# Nanobody mutations against a rhodanese-related sulfurtransferase

The target is a rhodanese-related sulfurtransferase from Pseudomonadota.

Target sequence: MDSISRLCAWFERKSVGQWHEDRGIKIDTIDNPGWSMKADLAGTGLQDKEFPEIRVERSQHDWFVARRNDQAFEAFGGPMNLNKMIECFLAWTE

Starting nanobody, numbered sequentially along the chain: EVQLVESGGGLVQPGGSLTLSCAASGFTFSEYIMAWYRQAPGKKRELVAGILTSGNTFYMDSVKGRFTISRDNAKNSVYLQMNSLRAEDTAVYYCATGPEENVFGLLRPEDADLWGQGTLVTVSS

All structures and binding effects here come from computation rather than measurement.

## CDR2 and CDR3 around target P52

What does L107T do in the nanobody's CDR3? Predicted affinity falls, so the starting design remains the parent, the one on which the next round builds. Binder L107 rests against target F51, P52 and W92, and the mutant cannot be placed reliably. The smaller, more polar threonine may cover this hydrophobic patch less well in this parent.

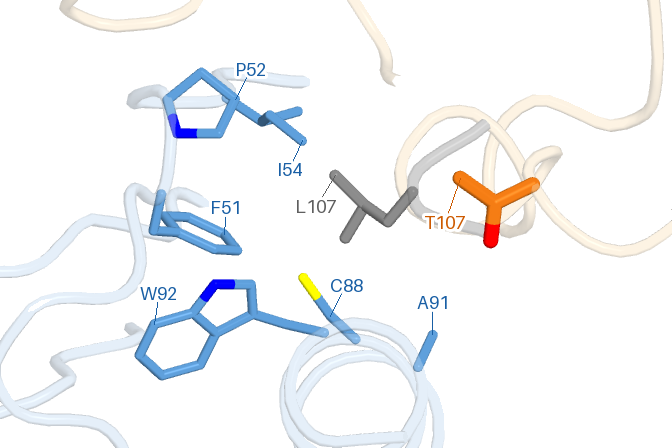
L107T laid onto the parent's pose, with the old side chain gray, the new one orange and target residues, including F51, P52 and W92, blue. Here and below, any dashes link polar atoms that lie close in one sampled model; the text follows the consensus of the predictions, so the two can differ.

How does Y59L+E100R+F104Y+L107Y fare? Predicted affinity falls, and the parent stays. Binder Y59 and E100 only graze the target, whereas F104 lies against target K84, E87 and C88, and L107 covers the hydrophobic patch. The tyrosines might crowd these sites, but without a dependable pose no single mutation can be blamed.

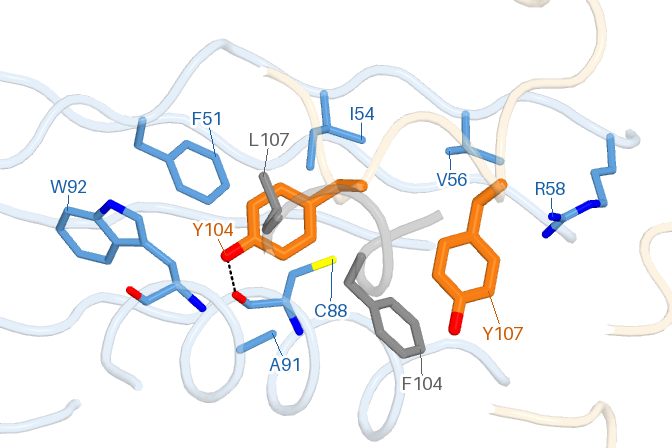
F104Y and L107Y near target F51, I54, C88 and W92.

What follows from F58L in CDR2? Predicted affinity rises, and the mutant becomes the parent. Phenylalanine touches target P52 and I54, while leucine here touches only P52. Elsewhere, binder R108 gains a hydrogen bond to the backbone of target E94, binder D61 is no longer close to the like charge of target E50, and binder L52 leaves target V56. A smaller hydrophobic side chain may let the nanobody settle more comfortably.

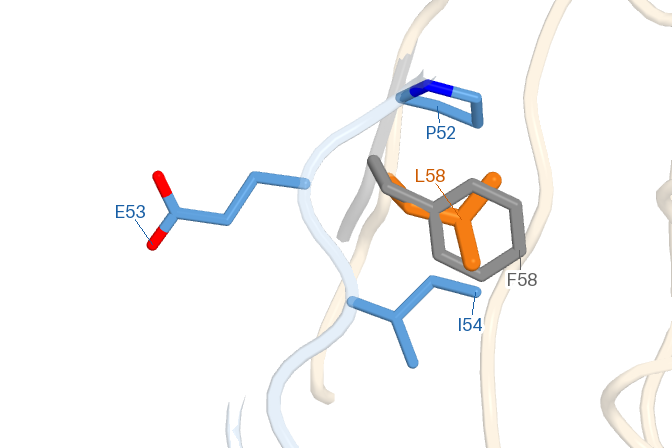
F58L beside target P52, E53 and I54.

What happens with T57Y, next door? Predicted affinity falls, and the mutation is dropped. Binder T57 has no lasting contact with the target and the mutant's placement is uncertain, so contacts do not explain the loss.

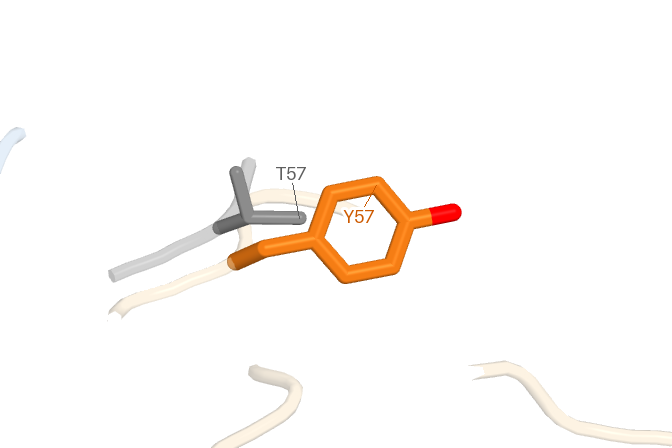
T57Y, with no target residue near enough to draw.

What does L107T do in a parent carrying F58L? This time predicted affinity rises, and the mutation is kept. Leucine here contacts target P52, I54, A91 and W92. Threonine sits against F51, P52 and W92 and hydrogen-bonds to the W92 backbone, plausibly because it offers both a methyl group and a hydroxyl.

Binder S62 also gains a hydrogen bond to target E50 and binder V103 meets target V56, although binder F104 slips off target E87 and C88. Only F58L separates this round from the first, so the effect of position 107 depends on position 58.

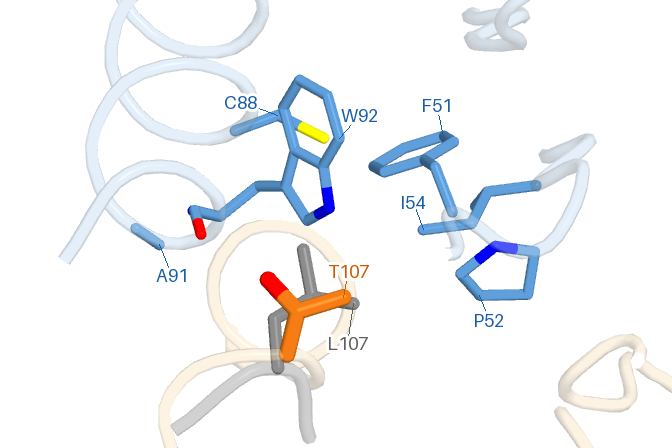
L107T among target F51, P52, I54, A91 and W92.

How does the design respond to L58H+E100L? Predicted affinity falls sharply, and the pair is discarded. In this parent, binder L58 lies against target P52 and I54, while binder E100 skims target V56 and R58. No reliable pose emerges. Polar histidine may suit the nonpolar site poorly, though its effect cannot be separated from that of E100L.

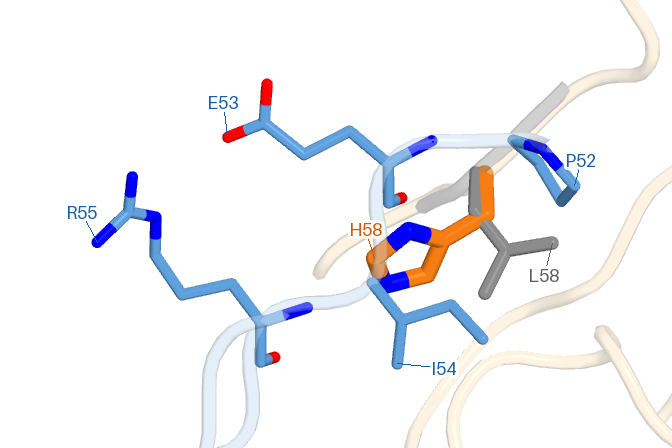
L58H laid onto the parent's pose, near target P52, I54 and R55.

## Along CDR3 and the neighboring CDR2 contact

What does G98L do near the start of CDR3? Predicted affinity holds about level, and the parent is retained. Neither residue makes steady contact with the target. Binder F104 regains its contact with target C88, without evident benefit.

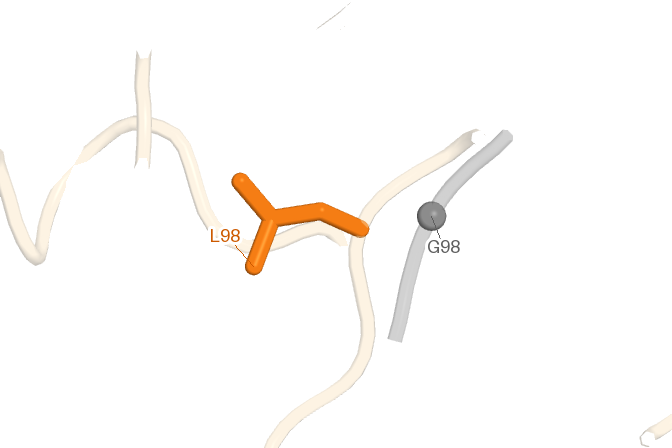
G98L, with no target residue within drawing range.

What is the effect of T107A? A steep fall in predicted affinity leaves threonine in place. Alanine lacks the hydroxyl that can bond to the backbone of target W92, and it offers less surface to target F51 and P52. Either loss could matter, but the mutant has no trustworthy pose to show which.

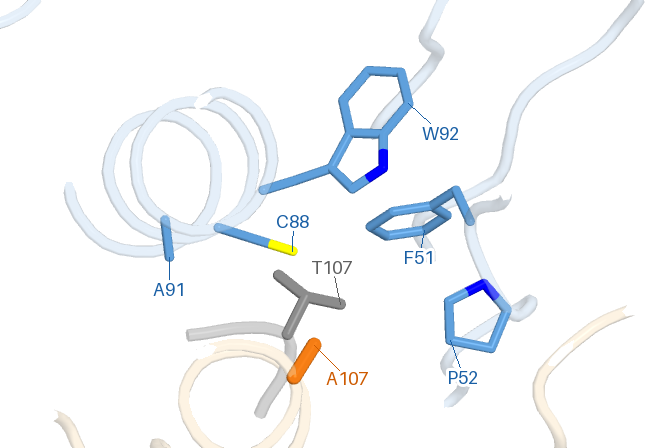
T107A overlaid on the parent's pose, beside target F51, P52 and W92.

What comes of L58F+V103P? Predicted affinity falls a long way, and neither mutation is kept. Binder L58 contacts target P52 and I54, and binder V103 contacts target V56; the mutant's contacts are unresolved. Restoring phenylalanine recreates the unfavorable F58 and T107 pairing of the first round, and proline may also distort CDR3.

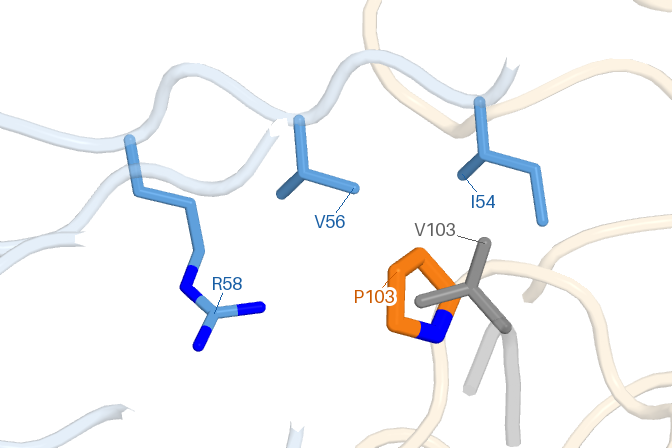
V103P laid onto the parent's pose, near target I54, V56 and R58.

How does P99D affect the design? Predicted affinity falls, so the parent keeps proline. Neither residue steadily touches the target, yet contacts shift elsewhere. Binder S62 loses its hydrogen bond to target E50, binder F104 trades target F64 for E87 and C88, and binder V103 reaches target I54. Removing the rigid proline may change how the loop sits.

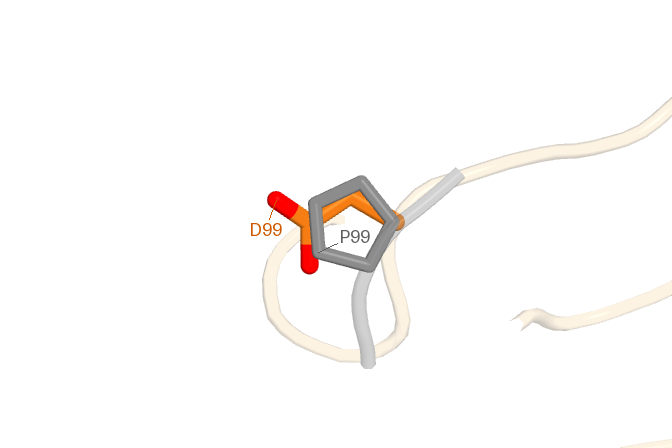
P99D, with no target residue close enough to show.

What does L58K do? Predicted affinity falls heavily, and leucine stays. Lysine would bring a charge to the nonpolar side chains of target P52 and I54, where leucine rests. That mismatch is a likely cause, although the mutant finds no convincing pose.

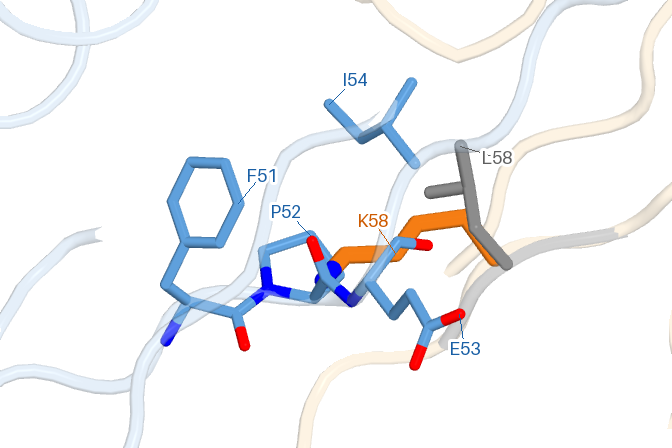
L58K overlaid on the parent's pose, beside target F51, P52, E53 and I54.

What about D111A, farther along CDR3? Predicted affinity is essentially unchanged, and the mutation is not adopted. Neither aspartate nor alanine holds a contact with the target, which fits the lack of effect.

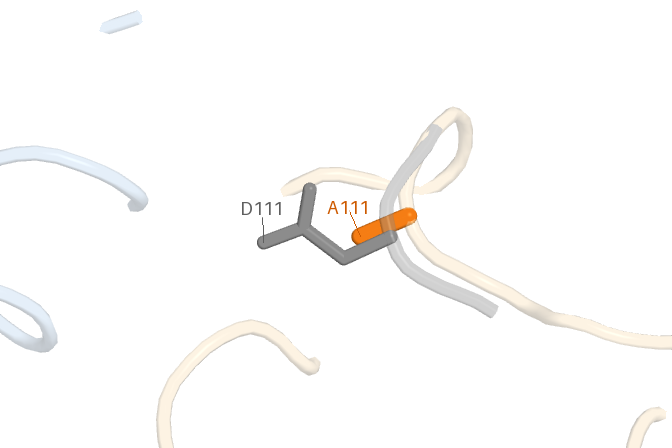
D111A, with no target residue near enough to appear.

How does R108M fare? Predicted affinity falls sharply, so arginine remains. Binder R108 leans on target A91 and forms a salt bridge with target E94, despite the like charge of target R6 nearby. Methionine is long but uncharged, so losing the salt bridge may explain the result. Its own contacts cannot be assigned.

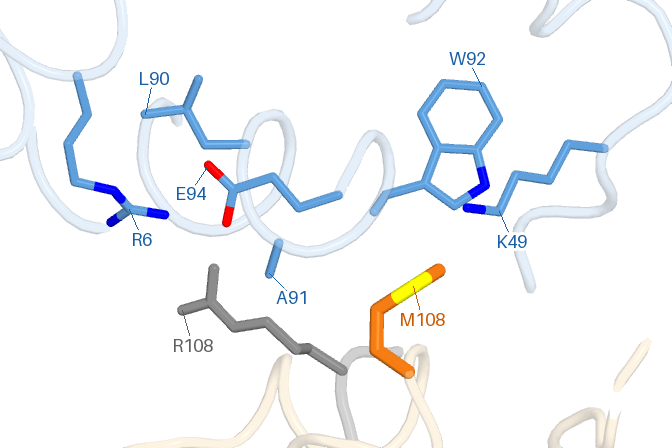
R108M near target R6, A91 and E94.

## The loops facing the target's strands and helix

What results from S54N+N56Q+P99D+L106I? Predicted affinity rises, and the whole set passes into the parent. Binder Q56 keeps the hydrogen bond that asparagine makes to the backbone of target R55. Binder N54 and I106 now brush target E57 and I54, respectively, from positions that had no steady contact, while binder D99 still has none. Binder D61 stops packing against target E50, and binder D111 nears the like charge of target E87.

These small shifts do not clearly explain the gain, and no single mutation earns the credit. P99D, unfavorable alone, may be either helpful or merely tolerated in this company.

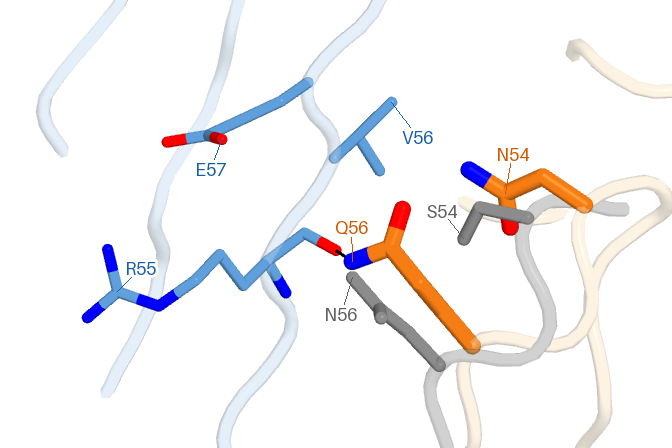
N56Q and S54N beside target R55, V56 and E57.

What does G105L do to this parent? Predicted affinity falls steeply, and the mutant is set aside. Binder G105 only just reaches target A91, and the leucine version has no dependable placement. With the rest of CDR3 as it stands, the loop may need glycine's flexibility or small size.

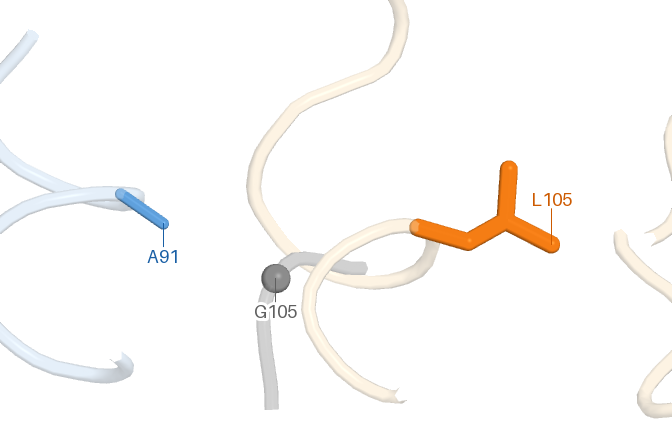
G105L laid onto the parent's pose, next to target A91.

How does Y59T+E100T+F104L+T107Q turn out? The fall in predicted affinity is large, and the parent stands. Binder Y59 and E100 make only glancing contacts, but F104 presses on target F64 and K84, and T107 fits against target F51, P52 and W92. Losing the aromatic ring or lengthening residue 107 could disrupt these sites, though there is no reliable pose to separate the effects.

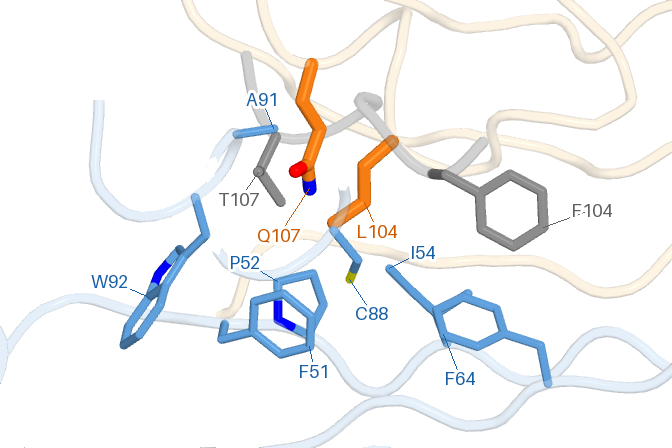
F104L and T107Q among target F51, P52, F64, C88 and W92.

What is the effect of E101D+R108Y? Predicted affinity falls far below the parent's, and both mutations are dropped. Binder E101 forms salt bridges with target R58 and K84, as binder R108 does with target E94. Aspartate keeps the charge but has less reach, while tyrosine removes the positive charge. Either could weaken the pairing, but the mutant's arrangement is uncertain.

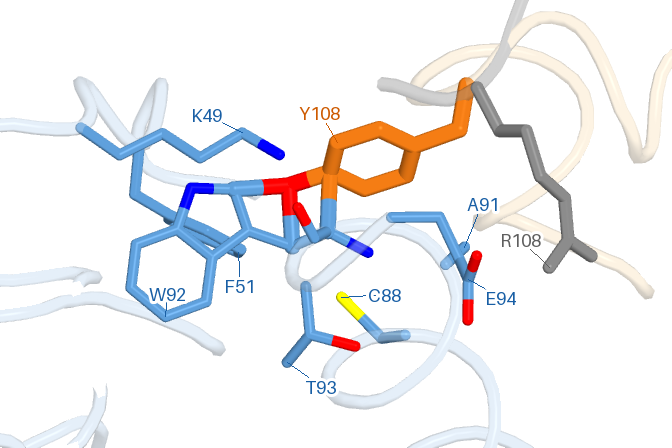
R108Y near target A91, W92 and E94.

What happens with G98L+G105L? Predicted affinity rises, and both mutations are kept. Where glycine grazes target A91, binder L105 now lies against target E87, and binder F104 regains target E87 and C88. In exchange, binder L58 leaves target I54, binder E101 loses its salt bridge to target R58, and binder T107 loses its hydrogen bond to target W92.

G105L alone is strongly unfavorable in this same parent, so G98L changes its effect, despite making no steady target contact and being neutral in an earlier parent. It may reshape CDR3 so that L105 fits against the helix.

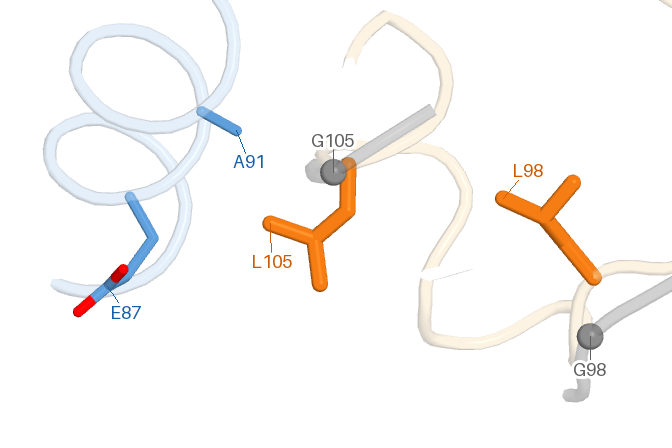
G105L and G98L, with target E87 and A91.

## The whole interface

The best design overall carries S54N+N56Q+F58L+G98L+P99D+G105L+L107T. Its predicted affinity is far above that of the starting nanobody, and its interface is modelled with confidence.

Final sequence: EVQLVESGGGLVQPGGSLTLSCAASGFTFSEYIMAWYRQAPGKKRELVAGILTNGQTLYMDSVKGRFTISRDNAKNSVYLQMNSLRAEDTAVYYCATLDEENVFLITRPEDADLWGQGTLVTVSS

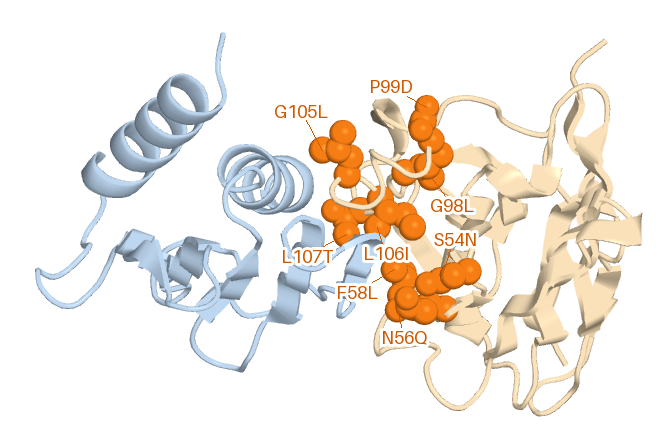
The whole final complex, with the target pale blue, the binder pale orange and side chains that differ from the start as orange spheres.

The predictions favor compact side chains on the hydrophobic patch formed by target F51, P52 and W92: leucine at binder position 58 and, together with it, threonine at 107. Beside the patch, framework M60 packs against target E50 and P52, binder D61 and S62 hydrogen-bond to E50, and an amide side chain at binder position 56 bonds to the backbone of target R55.

In CDR3, the favored design sets V103 against target I54 and the aromatic F104 against target F64, K84, E87 and C88. Leucine at 105 extends this packing, but is favored only alongside L98. Arginine is preferred at 108, against target A91, although its salt bridge to target E94 is not a steady feature of the final model.

The predictions argue against lysine at binder position 58, alanine at 107, methionine at 108 and tyrosine at 57. Replacements at 100, 101, 103 and 104 are unfavorable too, but appear only in combinations, so that evidence is weaker. Above all, the predictions favor choosing binder positions 58 and 107 as a pair, and likewise 98 and 105.